Q: The target is a DUF6916 domain-containing protein from Acidovorax: MSTTFEPVSAVVGSRFVAHTQHGPVELVLTEATERERGHLPEQFRTPFSLLFHGPDQPRLSQDTYTLDHSELGRVQWMLVPVMPDTRTPNVARYEALFG

The starting binder is an antibody Fv: VH: EVQLVQSGAEVKKPGSSVKVSCKASGGTFDFLGSNWVRQAPGQGLEWMGGIVPVLRTANYAQKFQGRVTITADESTSTAYMELSSLRSEDTAVYFCARPLGGRIFPFDIWGQGTMVTVSS VL: QSVLTQPPSASGTPGLRVTISCSGSSSDIGRLSINWYQHLPGTAPKLLIHSNNKRPSGVPDRFSGSKSGTSASLAISGLQSEDEADYYCAAADFSLFAYVFGGGTKLTVL

The two are predicted to dock like this:
Amino acid sequence: MSTTFEPVSAVVGSRFVAHTQHGPVELVLTEATERERGHLPEQFRTPFSLLFHGPDQPRLSQDTYTLDHSELGRVQWMLVPVMPDTRTPNVARYEALFG
Amino acid sequence: EVQLVQSGAEVKKPGSSVKVSCKASGGTFDFLGSNWVRQAPGQGLEWMGGIVPVLRTANYAQKFQGRVTITADESTSTAYMELSSLRSEDTAVYFCARPLGGRIFPFDIWGQGTMVTVSS
Amino acid sequence: QSVLTQPPSASGTPGLRVTISCSGSSSDIGRLSINWYQHLPGTAPKLLIHSNNKRPSGVPDRFSGSKSGTSASLAISGLQSEDEADYYCAAADFSLFAYVFGGGTKLTVL
Repeated sequence: MSTTFEPVSAVVGSRFVAHTQHGPVELVLTEATERERGHLPEQFRTPFSLLFHGPDQPRLSQDTYTLDHSELGRVQWMLVPVMPDTRTPNVARYEALFG
Repeated sequence: EVQLVQSGAEVKKPGSSVKVSCKASGGTFDFLGSNWVRQAPGQGLEWMGGIVPVLRTANYAQKFQGRVTITADESTSTAYMELSSLRSEDTAVYFCARPLGGRIFPFDIWGQGTMVTVSS
Repeated sequence: QSVLTQPPSASGTPGLRVTISCSGSSSDIGRLSINWYQHLPGTAPKLLIHSNNKRPSGVPDRFSGSKSGTSASLAISGLQSEDEADYYCAAADFSLFAYVFGGGTKLTVL
């Protein structure tokens, strides 16, 4: 199933459970942002990104994770660790890119 | 159906502290998502802080930073809010509240409120 | 720094539609999740709208929320006498795990 922006944007602020070798890790979806299309042909969706916040431990490496969500069900998304926000340095942050 | 039941009304003197409890009943719930909101007489609703369940730590509104402590005891399904160095302007109804649906905000479930009166 | 401004009062006529506005102190409201509460004195607040425009289970569809640019609105259609209450907008900042209420609007049904 192709992931689209609207259903995911509707659940910003909610918890996801990532399944890892070390057990489940809770994440919060904190942002969903559409990006500029530029010159993308009309048949391609608008690119978007998701930002997740998670605990300082364990830290997740870049990988594709199975995530469970109460409304979206089970999804498989690649999470890329990004720099912490200086205002919350003990919060791990991850980005998922679509498009 | 989950209900939040708060401790009873309190009368306090300026300079003292108050600790309000909020117990969940009627379901199985993690209290790490508990938030506290107050309303002084003639005033609006004011968020004081809450526990961020993903981080298992509390975050506070700047106005209350340094005077408020929010904690939870998972074994008793009870959250607590302690406000120190009380002043007369802290006279208010204090609510515990929490979200549903896996969200961290806003608040679907509310306690009944606890009146705290600060007077000499 | 998020400060939400609401008119202190509003009025509406039974059966008609009323709107209550909520604006931020800056243009930041577009990045925030806007929520609405109904509050009857002597009771706990009731959530009417979450995620800008979503209704929790049990909230009638005559309550609707919207967000555009730097402002948000609560609309109540088919206004009823029991809708007389205080109404609060609120904003969630999920990146900072912070929350703020607007000053509230007292709605009178004439």

Where do they meet?

A: Mainly along the target's 10–15 stretch and strand residues such as V28, T30 and H53. CDR-H3 makes backbone hydrogen bonds to G13 and R15, with CDR-H2 and CDR-L3 packing nearby. Binder residues carry H: or L: and are numbered sequentially along each chain; target residues have no prefix. All structures and binding outcomes here are model predictions, not measurements.

Q: H:I104 in CDR-H3 makes the backbone bond to G13 and packs against V28. Is H:I104V a predicted upgrade or downgrade?

A: A downgrade. Valine keeps both contacts, but with one carbon fewer it may fill the space less well.

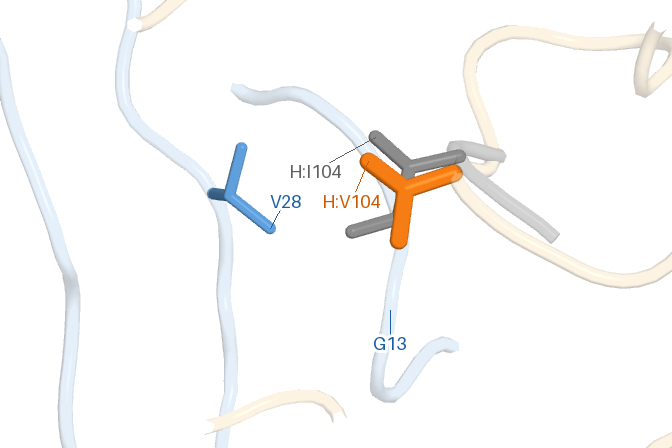
H:I104V beside G13 and V28, with the old side chain gray, the new one orange and target residues blue. Throughout, dashed lines are the polar contacts of just the one model drawn; some don't hold up in repeat predictions, and the text doesn't count them.

Q: L:K54 in CDR-L2 has no consistent target contact. Does L:K54R push predicted affinity up or down?

A: Up, making this variant the incumbent. Arginine rests against A10, probably helped by its longer reach.

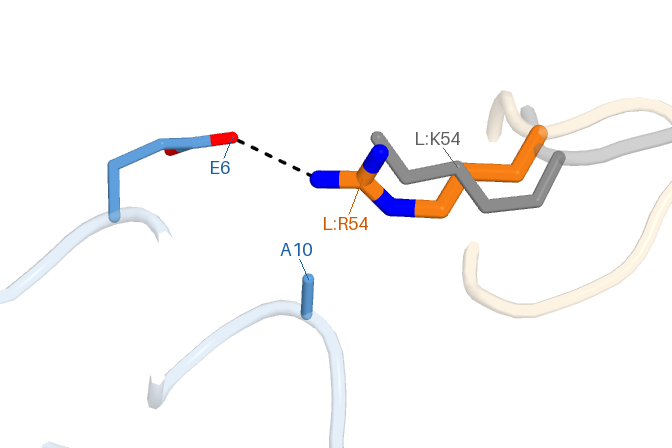
L:K54R with E6 and A10.

Q: H:V54 in CDR-H2 lies against L27, V28 and G54. Is predicted binding gained or reduced with H:V54T?

A: Reduced. Threonine touches the same residues, so the contacts don't explain the loss.

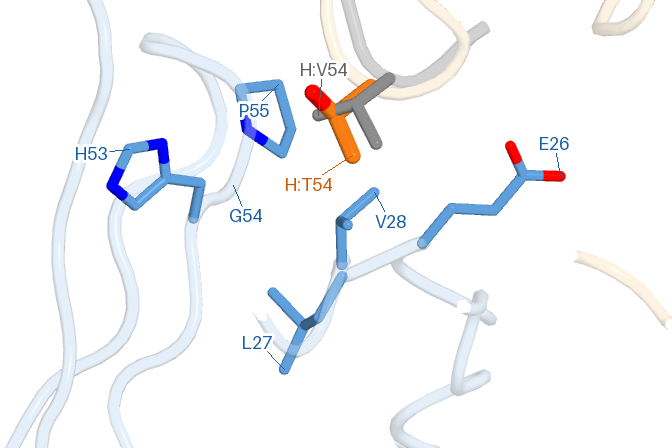
H:V54T with E26, L27, V28 and H53–P55.

Q: H:R103 in CDR-H3 hydrogen-bonds to the A10 backbone, packs against G13 and S14, and forms a salt bridge with E71. Is H:R103F a modelled upgrade or downgrade?

A: An upgrade, and it is carried forward. Phenylalanine keeps G13 and S14 and adds V11, while L:R54 trades its packing on A10 for the E71 salt bridge. The likely advantage is that the ring covers a nonpolar patch while another arginine satisfies the acid.

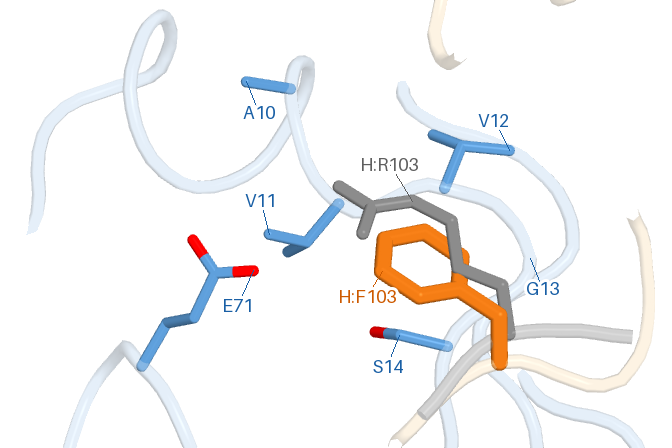
H:R103F with A10–S14 and E71.

Q: With H:F103 now covering V11, G13 and S14, does H:F103T move expected affinity up or down?

A: Down, a long way. Threonine loses V11, and the bridge from L:R54 to E71 goes too. It is probably too small to span the patch.

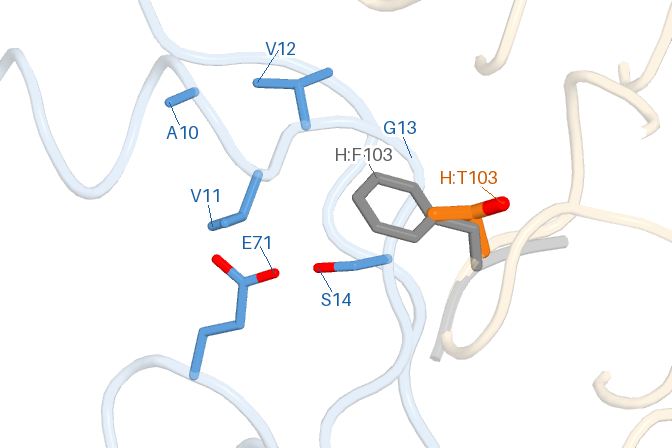
H:F103T with A10–S14 and E71.

Q: L:F94 in CDR-L3 sits against V12, G13 and T30. Is computed binding gained or reduced with L:F94Y?

A: Neither, so the incumbent stays. Tyrosine keeps all those contacts, suggesting that the ring does the work and the hydroxyl is simply tolerated.

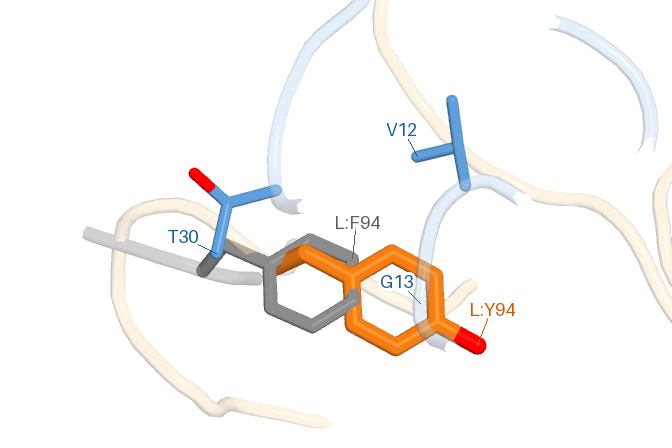
L:F94Y with V12, G13 and T30.

Q: Next door, L:S95 only grazes R87 and T88. Is L:S95D a predicted upgrade or downgrade?

A: Neither; a sideways move that isn't kept. Aspartate packs against R87 and forms a salt bridge with it, but also comes close to D85. Attraction and repulsion may cancel.

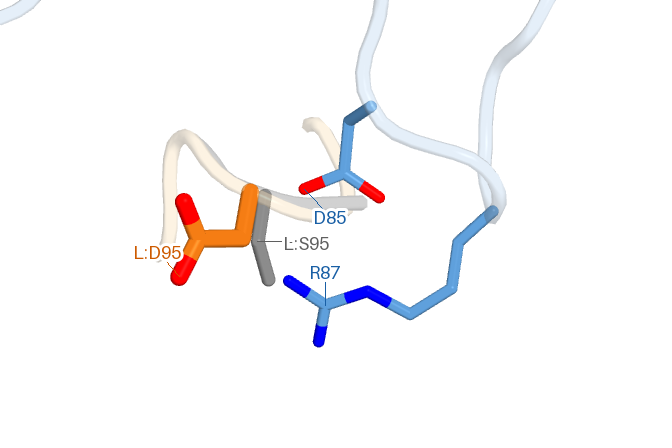
L:S95D with D85 and R87.

Q: Take H:F103Y, L:S33D, L:S51E and L:F97V together. H:F103 covers V11, G13 and S14, L:S33 has no stable contact, L:S51 brushes A10, and L:F97 packs against T30 and H53. Does modelled affinity go up or down?

A: Sharply down. H:Y103 hydrogen-bonds to E71 but leaves V11, and L:V97 loses hold of the target. L:D33 makes no lasting contact, and L:E51 only skims A10–V12. CDR-H2 contacts shift, and H:D30 loses a salt bridge with R15. Lost aromatic packing is a plausible cause, but no single mutation can be blamed.

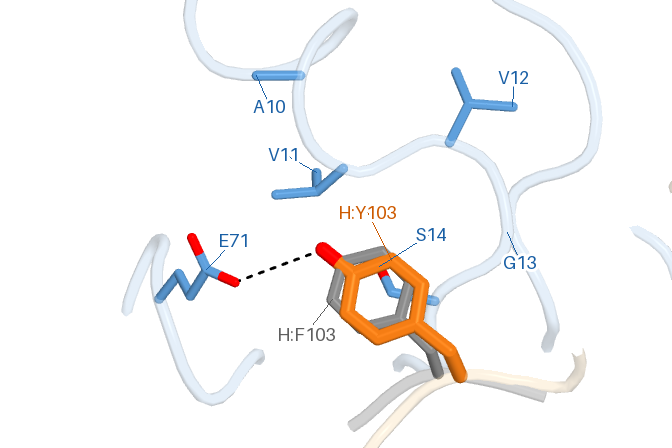
H:F103Y with A10–S14 and E71.

Q: Now H:G102T, H:F103R, L:R54K and L:F94N. H:G102 makes the backbone bond to R15, L:R54 holds the A10 backbone and E71, and the two rings flank G13. Is predicted binding gained or reduced?

A: Greatly reduced. H:T102 keeps the backbone bond, but H:R103 makes only glancing contact, L:K54 disengages, and L:N94 retains just G13. Several holds on the same stretch weaken together, which probably accounts for the drop.

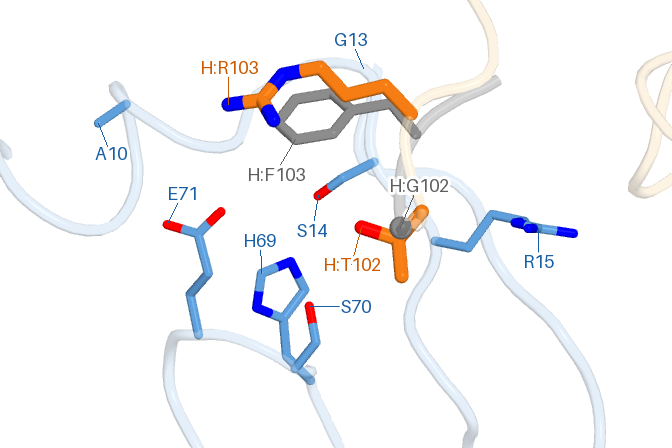
H:F103R and H:G102T with A10, G13–R15 and H69–E71.

Q: L:R31 in CDR-L1 has no persistent target contact. Is L:R31Y a computed upgrade or downgrade?

A: A large downgrade. Tyrosine makes no steady contact either, so the cause isn't evident. An effect on loop shape or longer-range electrostatics is possible.

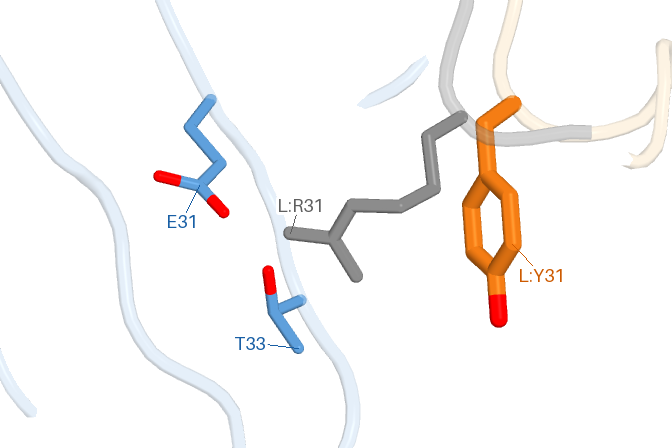
L:R31Y with the target's E31 and T33.

Q: Back to H:V54, against L27, V28 and G54. Does H:V54E push predicted affinity up or down?

A: Neither direction, it seems, and valine stays. Glutamate packs against R15, E26 and V28. The nearby positive R15 may offset repulsion from E26. Since threonine fares worse, polarity alone doesn't decide this position.

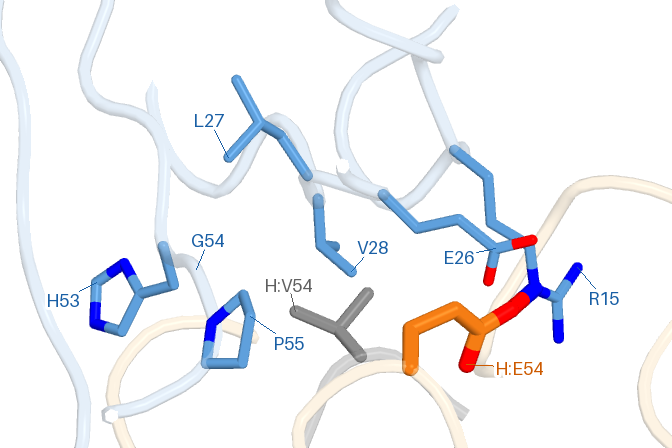
H:V54E with R15, E26–V28 and H53–P55.

Q: H:G102 meets R15 backbone to backbone. Is expected binding gained or reduced with H:G102L?

A: Heavily reduced. The model can't place this variant with confidence, so its contacts are unknown. A bulky, nonpolar side chain may fit poorly in these polar surroundings.

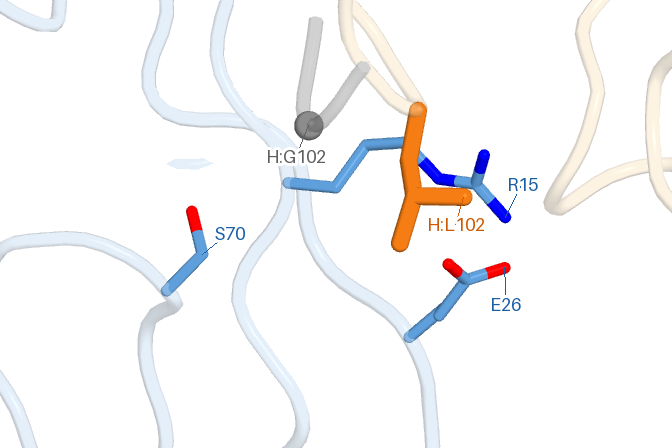
H:G102L laid onto the incumbent's pose, with R15, E26 and S70.

Q: Consider H:S34A, H:F103R, L:R54K and L:F94Y. H:S34 has no regular contact, H:F103 covers V11, G13 and S14, L:R54 holds A10 and E71, and L:F94 meets V12, G13 and T30. A predicted upgrade or downgrade?

A: A steep downgrade. H:R103 returns to A10 and E71 and leaves V11 uncovered, L:K54 pairs with E6, and H:V54 loses L27. H:A34 stays out of contact, and L:Y94 keeps its packing. As L:F94Y is neutral alone, undoing the two earlier gains is the likeliest cause, though H:S34A may contribute.

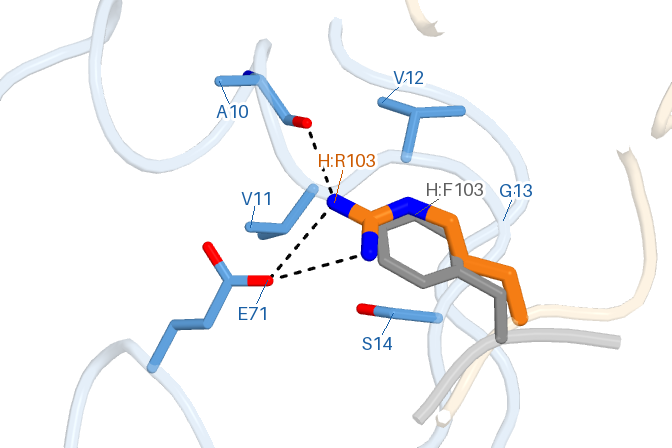
H:F103R with A10–S14 and E71.

Q: What about H:R56G, H:T57I, H:A58T and H:G102D? The three CDR-H2 residues have no sustained contact, and H:G102 has its backbone bond to R15. Does modelled affinity go up or down?

A: Up, and all four enter the incumbent. H:D102 keeps the backbone bond, adds packing and a salt bridge with R15, and hydrogen-bonds to S70. H:I57 just brushes V91, while H:G56 and H:T58 stay clear. H:L55 picks up H53 and G54 as H:V54 releases G54. A short acid suits an arginine and a serine, so aspartate is a plausible contributor, but no variant separates it from the CDR-H2 changes.

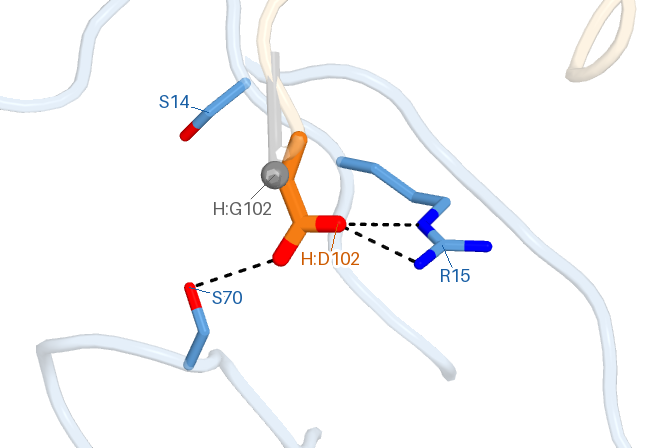
H:G102D with S14, R15 and S70.

Q: H:F103 still rests on V11, G13 and S14. Is predicted binding gained or reduced with H:F103P?

A: Much reduced. Proline touches only G13. H:D102 loses its backbone-to-backbone bond with R15 and its bond to S70, despite forming another hydrogen bond to the R15 backbone. New packing by H:D102 on S14 and H:I104 on R15 doesn't compensate, and H:V54 loses L27. Besides removing the aromatic ring, proline probably distorts the loop.

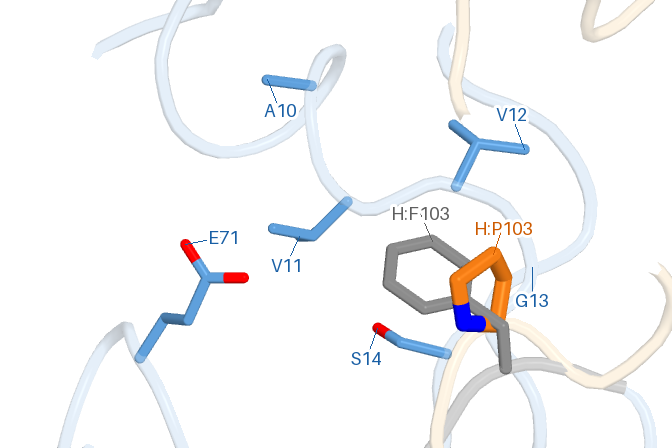
H:F103P with A10–S14 and E71.

Q: Which design comes out best overall?

A: The one carrying L:K54R, H:R103F, H:R56G, H:T57I, H:A58T and H:G102D. It is predicted to bind far better than the start, with a confidently modelled interface.

Its sequence is: VH: EVQLVQSGAEVKKPGSSVKVSCKASGGTFDFLGSNWVRQAPGQGLEWMGGIVPVLGITNYAQKFQGRVTITADESTSTAYMELSSLRSEDTAVYFCARPLGDFIFPFDIWGQGTMVTVSS VL: QSVLTQPPSASGTPGLRVTISCSGSSSDIGRLSINWYQHLPGTAPKLLIHSNNRRPSGVPDRFSGSKSGTSASLAISGLQSEDEADYYCAAADFSLFAYVFGGGTKLTVL

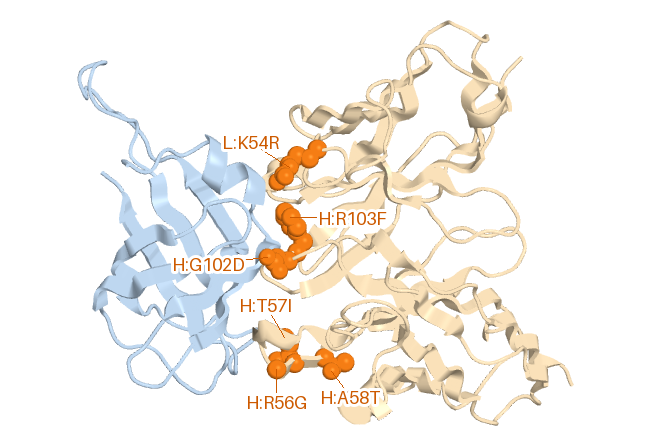
The final complex, with the target pale blue, the binder pale orange and side chains that differ from the start as orange spheres.

Q: What does this target want from a binder?

A: The predictions favor a CDR-H3 that keeps its backbone bonds to G13 and R15, with phenylalanine at H:103 covering V11 and isoleucine at H:104 against V28. They favor arginine at L:54 for A10 and E71. Aspartate at H:102 suits R15 and S70, though its support comes from a combined variant.

Around that core, the best design packs H:V54 against E26–V28, H:L55 against V28, H53, G54 and V91, L:L96 against R87, and L:F97 against H53. Either phenylalanine or tyrosine serves at L:94, over V12, G13 and T30.

The predictions argue against threonine, proline or arginine at H:103, leucine at H:102, valine at H:104 and threonine at H:54. They also disfavor tyrosine at L:31, even though that position makes no steady contact. A new salt bridge beside a like charge, as at L:95, brings no predicted gain.